# A nanobody against the exposed strand and C-terminal helix of a Bet v 1 domain

A tyrosine on the target's C-terminal helix is the landmark of this site. It offers a broad aromatic ring with a polar hydroxyl, and the helix around it shows nonpolar side chains. Beside the helix runs the target's first strand, which alternates nonpolar and acidic residues and has backbone groups free to pair with a binder. The target is a Bet v 1 domain-containing protein from Pentapetalae, a relative of the major birch pollen allergen. The binder is a nanobody, numbered sequentially along the chain.

Nothing here was measured: the structures and the effects of each substitution are all the output of a structure prediction model.

Target sequence: MALRVETEVELKSPPEKIYNLFKKEAYLIPAASPTNLQTVEVHEGDWETHGSVKLWKYTLEGNAETFKERIELDDENLKVTLVGLDGDVFKFYKSYKIIIHYVPKGEGTLAKVALEYEKLSEHVPDPIYKYLALVVTLTKDKDAHLAKA

Starting nanobody: QVQLQESGGGLVQAGDSLRLSCAASGRTDGLENMGWFRQAPGKEREFVAGIQWSLGFTHYADFVKGRFTISRDNVKNTVYLQMNSLKPEDTAVYYCAATDDSDGSTYSTEYDYWGQGTQVTVSS

Computed backbone of the complex, before any changes:
Amino acid sequence: MALRVETEVELKSPPEKIYNLFKKEAYLIPAASPTNLQTVEVHEGDWETHGSVKLWKYTLEGNAETFKERIELDDENLKVTLVGLDGDVFKFYKSYKIIIHYVPKGEGTLAKVALEYEKLSEHVPDPIYKYLALVVTLTKDKDAHLAKA
Amino acid sequence: QVQLQESGGGLVQAGDSLRLSCAASGRTDGLENMGWFRQAPGKEREFVAGIQWSLGFTHYADFVKGRFTISRDNVKNTVYLQMNSLKPEDTAVYYCAATDDSDGSTYSTEYDYWGQGTQVTVSS
């Protein structure tokens, strides 16, 4: 069964600014959230192109994990989708993607954050809210980083 | 030690909207997740939507497809299910459920407290 978890996060940065950080300058994100995110590497394509593949190394509750994704960019709607290809989330899920939609709100942004996924097993507990919370934390840290720049 | 009381069910036509309410009472200070399940005659009880209390994370089954929205009123300890664009396939008894487990779960066995159910019937 396909499932979706979601939340909204208010950010101070204008939506194009925070979208472009993710689209063009993802190599800066580990510095914005060093406790949670250690590295990001381009495995196919480059830092800016729709369909590029990146490998993320991150920490969840003290455990080192990896996530390999293909990025889908929607410049018109300022929406980023990270389509999971490999990584620790696949211990629980047979499909997994992160979706962040940056919507204007005043001079800032309402970030609509969602995970769409399918479970490997209907009867095994999975930590989906922990993954959503991590993405929310990274989103807030990116916004705070832009405010200091 | 937690009581859940559903309300808002009824008979409606396809395309109509309905709002279900679930009021929680008793020892509610430990609850971390509340949600809605439904059961049609001859079918298994299935997850509809959930809300995580502290962070406000929401969780939806795919068949919802943006038609249903779960929300909470923290002052009233009440959870709502706004159901729009109702279809005959949505006809079921809708149950409110709650648990002190902070992880999102789509399994009925992970929920400790249950309401009595409220009937929603959608005619074509």

The landmark tyrosine is Y129. In the starting model, the binder's CDR2 did much of the work. Its F57 lay against target residues T7, Y129, L132 and A133, while Q52 also rested on Y129. Next to them, binder residues T58, Y60 and D62 paired through their backbones with target residues E6, R4 and A2. From CDR3, binder T106 touched target L3, and Y107 reached target E122.

## The CDR2 aromatic at the helix

The first candidate combined G56A, F57Y and T106L. It was much less likely to bind, by the model, so the starting design remained the running best. Binder F57 had filled the patch formed by T7, Y129, L132 and A133 of the target, G56 had come only loosely near T7, and T106 had rested against L3. The model could not settle on a binding arrangement for the new trio. The hydroxyl added at position 57 may have suited the nonpolar patch poorly, but the three changes cannot be separated.

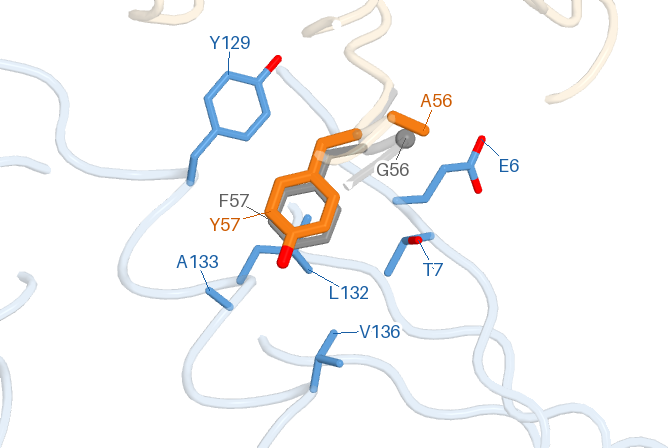
Close-up of F57Y and G56A near target residues T7, Y129, L132 and A133, with old side chains in gray, new ones in orange and the target in blue. Only one of the repeated predictions is pictured each time, with dashes for its possible hydrogen bonds; some don't hold up in repeat predictions, and the text doesn't count them.

The next candidate carried F57M alone. It was strongly disfavored by the calculation and was not kept. Methionine is nonpolar, like the phenylalanine it replaced, yet the model no longer placed the binder with confidence. Since this substitution stood by itself, the loss belongs to it. The likely inference is that the patch around target Y129 and L132 calls for an aromatic ring as well as a greasy surface.

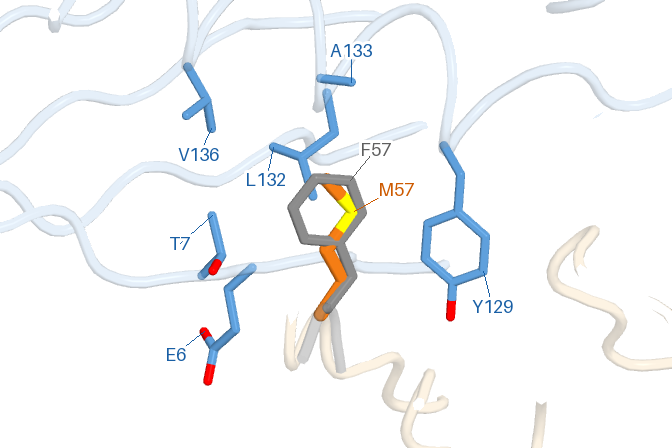
Close-up of F57M near target residues T7, Y129, L132 and A133.

## CDR1 and the CDR3 loop around Y129

N33W changed a CDR1 residue of the binder. A large predicted loss followed, and the starting design was retained. N33 had sat close to target Y129 without a firm contact, and with tryptophan there the predicted complex became uncertain. Tryptophan is far larger than asparagine, so crowding beside Y129 is a reasonable inference.

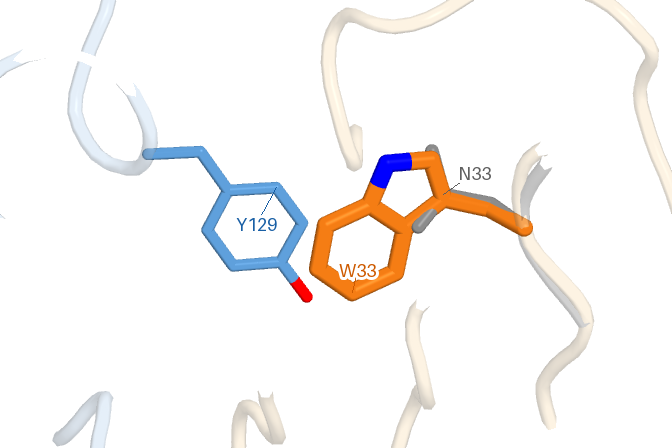
Close-up of N33W beside target Y129, with the variant laid onto the earlier design's pose.

G104A placed a single methyl group on a CDR3 glycine. This candidate was less likely to bind, by the model, a plain loss rather than a severe one, and the running best was unchanged. The glycine had only grazed target residues D126 and Y129, whereas the alanine made a definite contact with Y129. The added contact therefore does not explain the result. One inference is that the loop has little room for a side chain here, even a small one.

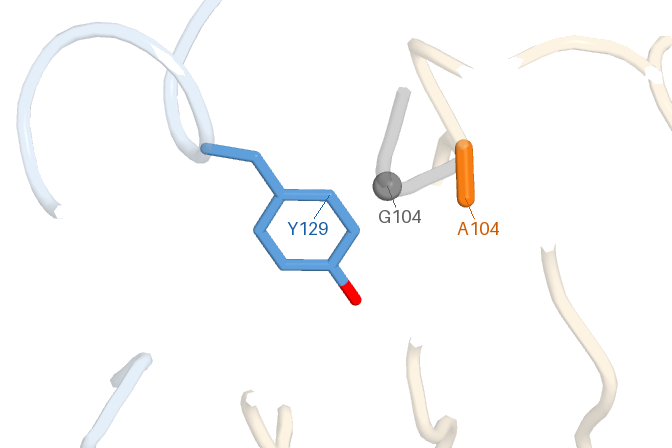
Close-up of G104A beside target Y129.

D103F and E110D were tried together, again in CDR3. The pair is expected to reduce affinity greatly, and neither change was carried forward. D103 had hovered near target Y129, and E110 had no lasting contact with the target. In the variant, neither residue had a reliable placement. Replacing a small charged side chain with a bulky aromatic at 103 is the more drastic of the two changes, though the candidate does not show which one did the harm.

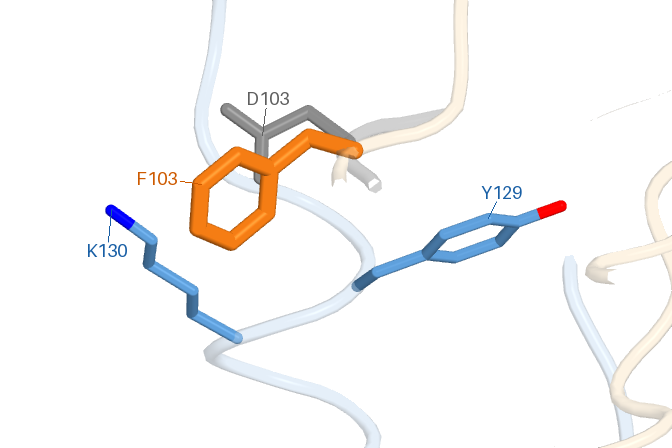
Close-up of D103F near target residues Y129 and K130, with the variant laid onto the earlier design's pose.

The following candidate joined I51Y, G104S and T106R. The calculation disfavored it heavily, leaving the starting design in place. Binder I51 had no steady partner on the target, G104 lay lightly against D126 and Y129, and T106 touched L3. No dependable interface was predicted once all three had changed. Arginine would bring a long, charged side chain to nonpolar L3, which may have contributed, but the blame cannot be divided.

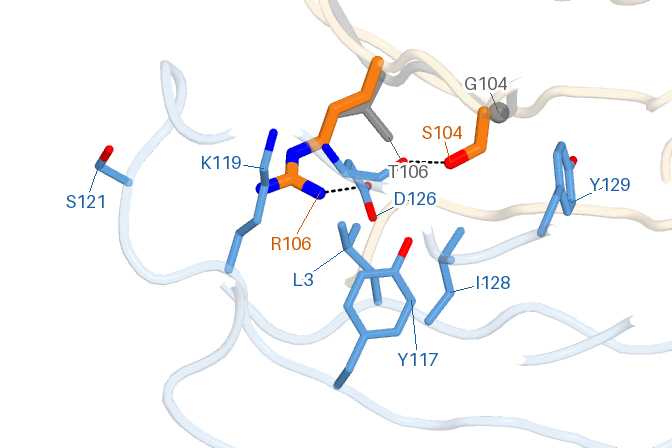
Close-up of T106R and G104S near target residues L3, K119, D126 and Y129.

## CDR2 and CDR3 changed together

F57R + T106G + Y107W altered both loops at once. It produced a large predicted loss, and the running best stood. The starting F57 had covered the helix patch and T106 had touched target L3. Y107 had lain against target E122 and used its side chain to hydrogen-bond to that residue's backbone. The model gave none of the three replacements a trustworthy position. A positive charge at 57 is a poor match for the nonpolar surface of L132 and A133, a sensible inference that still leaves the other two changes unjudged.

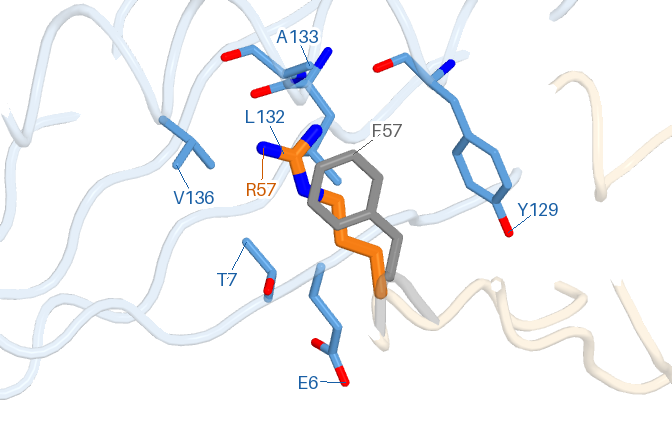
Close-up of F57R near target residues T7, Y129, L132 and A133, with the variant laid onto the earlier design's pose.

## CDR2 between the strand and the helix

Q52H + H59L changed two CDR2 positions. This candidate was more likely to bind, by the model, and became the running best. Position 52 stayed in contact with target Y129, now through histidine. At 59, the old histidine had touched target V5 and hydrogen-bonded to Y117; the leucine gave up that bond and lay against both residues. Leucine's nonpolar side chain probably suits V5 and the ring of Y117, although the pair was tested only as a pair.

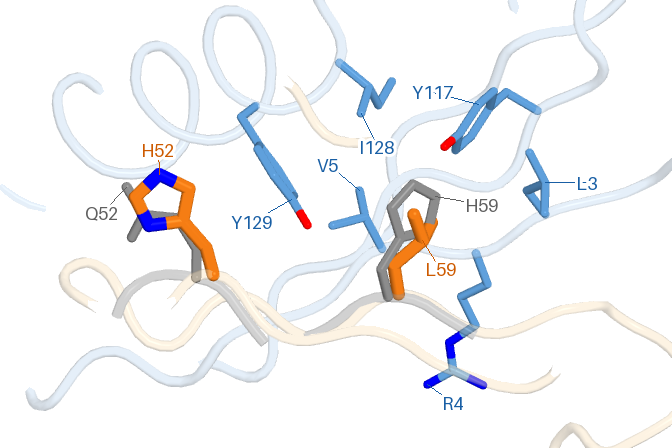
Close-up of H59L and Q52H near target residues V5, Y117 and Y129.

H52A then trimmed the new histidine. Predicted binding was essentially unchanged, so the substitution was not adopted and H52 stayed. The alanine still touched target Y129, and binder Y107 picked up a contact with target H123. It seems that the larger, polar ring of histidine adds little here beyond what a small side chain provides.

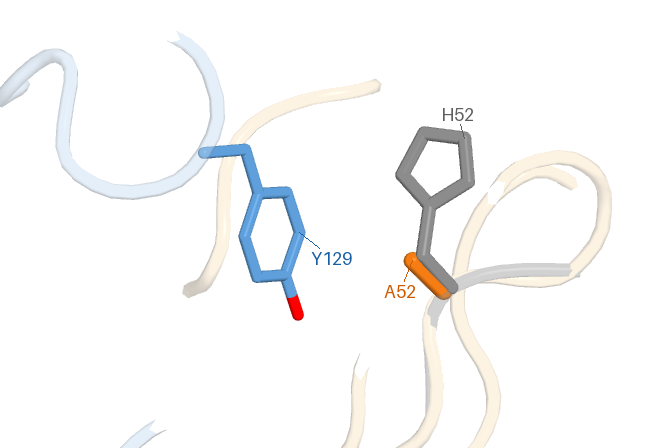
Close-up of H52A beside target Y129.

## CDR3 at the first strand, and the helix patch again

G104Y + T106I returned to CDR3. The combination is expected to reduce affinity sharply, and the running best was kept. In that design, binder T106 touched target residues M1 and L3 and hydrogen-bonded to K119. Isoleucine preserved the first two contacts but not the bond, while the new tyrosine at 104 lay against Y129. Isoleucine's side chain cannot hydrogen-bond, so the lost link to K119 may be part of the cause, alongside whatever the bulk at 104 did.

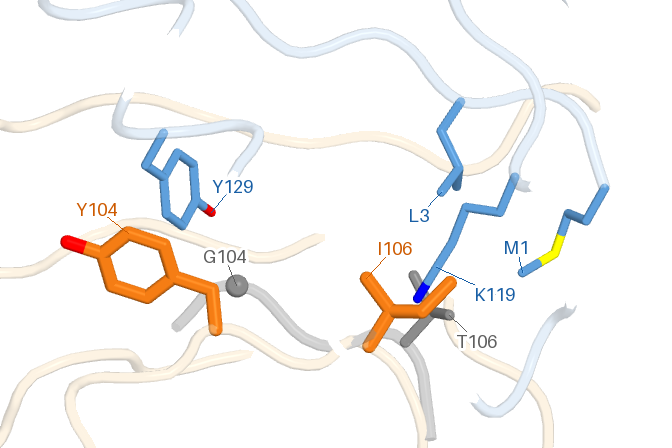
Close-up of T106I and G104Y near target residues M1, L3, K119 and Y129.

H52F, F57Y and Y107R came next as a set. The set was strongly disfavored by the calculation, and nothing from it was carried forward. In the running best, H52 rested on target Y129, F57 covered the helix patch, and Y107 touched K119 and E122 while hydrogen-bonding to the backbone of E122. None of these contacts could be assigned with confidence afterward. The tyrosine hydroxyl may again have been unwelcome in the patch, but F57Y has appeared only in company, so its own effect remains open.

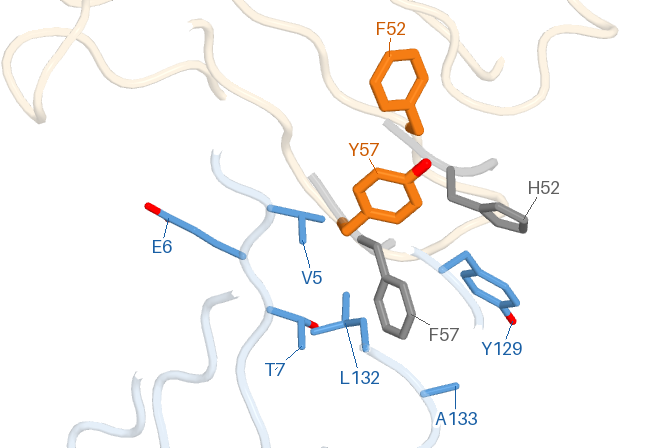
Close-up of F57Y and H52F near target residues T7, Y129, L132 and A133.

Another candidate brought together F57S, T58V and D103N. By the model it was far less likely to bind, and the running best held. Here the contacts were informative. S57 kept only loose proximity to the helix patch that phenylalanine had filled. V58 retained the backbone pairing with target E6 but lost the hydrogen bond from the threonine side chain to E6's backbone, and N103 found no firm partner. New contacts from binder L55, L59 and Y107 to target Y129, L3 and H123 did not make up the difference, and Y60 lost its contact with E6. Serine is probably too small and polar to replace the phenylalanine, though the candidate does not isolate that change.

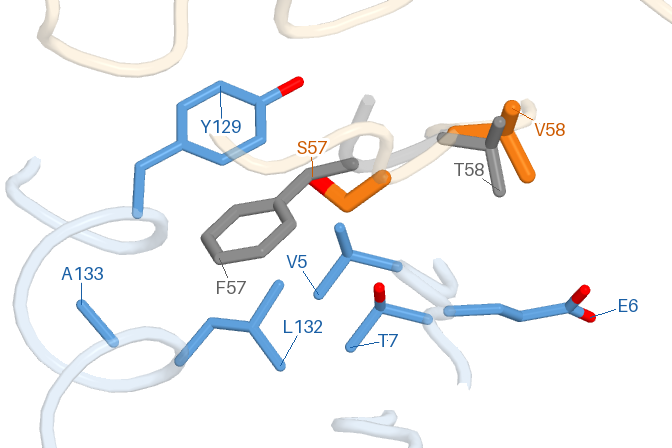
Close-up of F57S and T58V near target residues E6, T7, Y129 and L132.

T106W tested the CDR3 threonine alone. A large predicted loss resulted, and T106 was retained. This threonine had combined contacts to target M1 and L3 with a hydrogen bond to K119; with tryptophan, the model lost its confidence in the interface. The likely reason is size, since tryptophan is much bulkier than threonine.

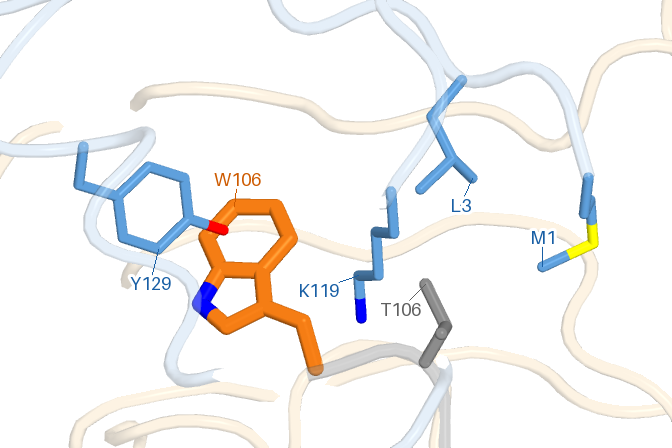
Close-up of T106W near target residues M1, L3 and K119, with the variant laid onto the earlier design's pose.

## The acidic face of the strand

T58R was a lone substitution in CDR2. It is expected to enhance affinity, a plain gain, and it became part of the running best. The backbone pairing with target E6 survived. The threonine's side-chain hydrogen bond to E6's backbone was replaced by contact with the E6 side chain and salt bridges to E6 and E8. A positive side chain facing two negative ones offers a straightforward inference for the improvement.

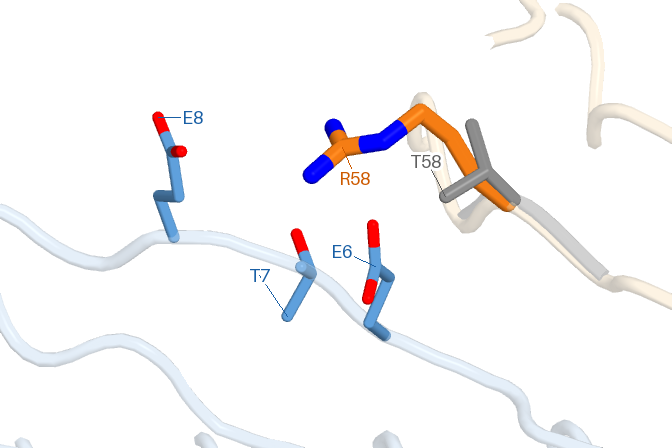
Close-up of T58R near target residues E6 and E8.

## The CDR3 tip at the E122 loop

L31I, D101S and Y107T were introduced together. The model favored the candidate, a plain predicted gain, and all three were carried forward. Binder positions 31 and 101 had no steady target contact before or after. At 107, tyrosine had touched target E122 and H123, while threonine touched E122 alone. Elsewhere, binder D103 gained a contact with target D126, an unlikely source of attraction between two acids. The contacts do not explain the gain, and no single change can claim it.

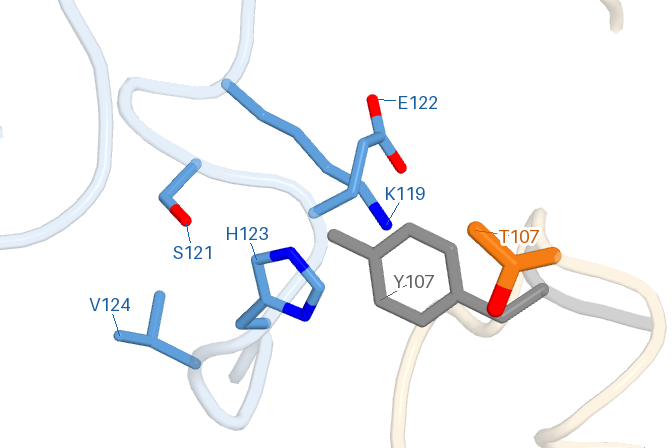
Close-up of Y107T near target residues K119, E122 and H123.

## The strand-facing pair in CDR2

R58T + L59H + D100E put back the starting residues at 58 and 59 and lengthened an acid in CDR3. The calculation disfavored it by a wide margin, and the running best was unchanged. T58 regained its side-chain hydrogen bond to the backbone of target E6 but lost the salt bridge to that residue. H59 recovered its hydrogen bond to Y117 and kept V5, but no longer lay against Y117. Position 100 had no lasting contact either way. Three links elsewhere also vanished: binder N33 to target Y129, D103 to D126, and the G104 backbone to K119. Loss of the positive charge opposite E6 is a likely contributor, though not an isolated one.

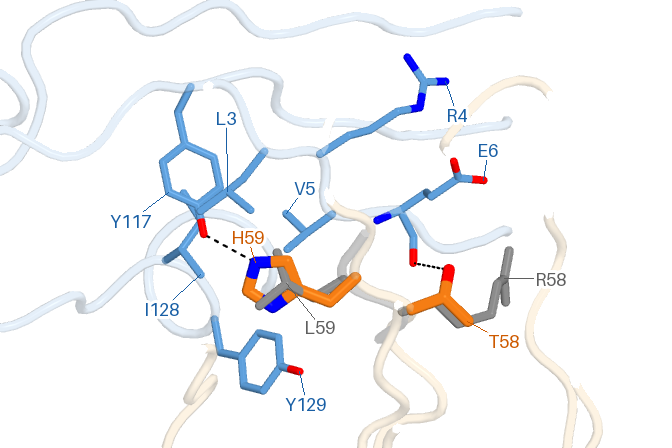
Close-up of L59H and R58T near target residues V5, E6 and Y117.

The best design overall was therefore the one carrying L31I, Q52H, T58R, H59L, D101S and Y107T. By the model, it was far more likely to bind than the starting nanobody.

Final nanobody: QVQLQESGGGLVQAGDSLRLSCAASGRTDGIENMGWFRQAPGKEREFVAGIHWSLGFRLYADFVKGRFTISRDNVKNTVYLQMNSLKPEDTAVYYCAATDSSDGSTTSTEYDYWGQGTQVTVSS

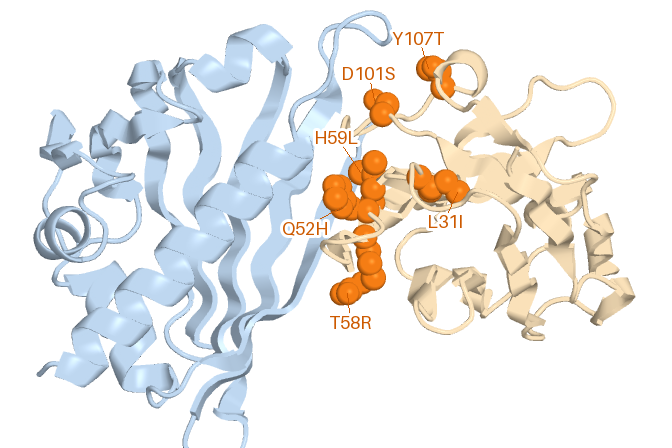
The whole final complex, with the target in pale blue, the binder in pale orange and the side chains that differ from the start as orange spheres.

## What this target wants from a binder

The predictions favor an aromatic, nonpolar side chain at binder position 57, set against target residues T7, Y129, L132, A133 and V136. Methionine alone was a large loss there, and tyrosine, arginine and serine all appeared in losing combinations. Position 52 needs only modest contact with Y129, since histidine and alanine fared alike.

Along the strand, backbone pairing with A2, R4 and E6 forms a shared foundation. The clearest gain came from a positive side chain at 58, facing acidic E6 and, in one model, E8. At 59, a nonpolar side chain such as leucine appears to suit V5 and Y117, but it was always tested with other changes.

In CDR3, the predictions favor threonine at 106, small enough to sit by L3 and polar enough to hydrogen-bond to K119 and E122. Tryptophan alone was a large loss, and the other replacements failed only in company. Glycine is the safest choice at 104, where alanine alone cost something and the final model used the backbone to reach K119 and D126. Threonine at 107 is acceptable beside E122, though its own contribution is unresolved. At 33, asparagine could hydrogen-bond to Y129, while tryptophan was strongly disfavored. The general caution is to avoid bulk in these tight spots and polar or charged groups in the helix patch, and to place positive charge where the strand shows its acids.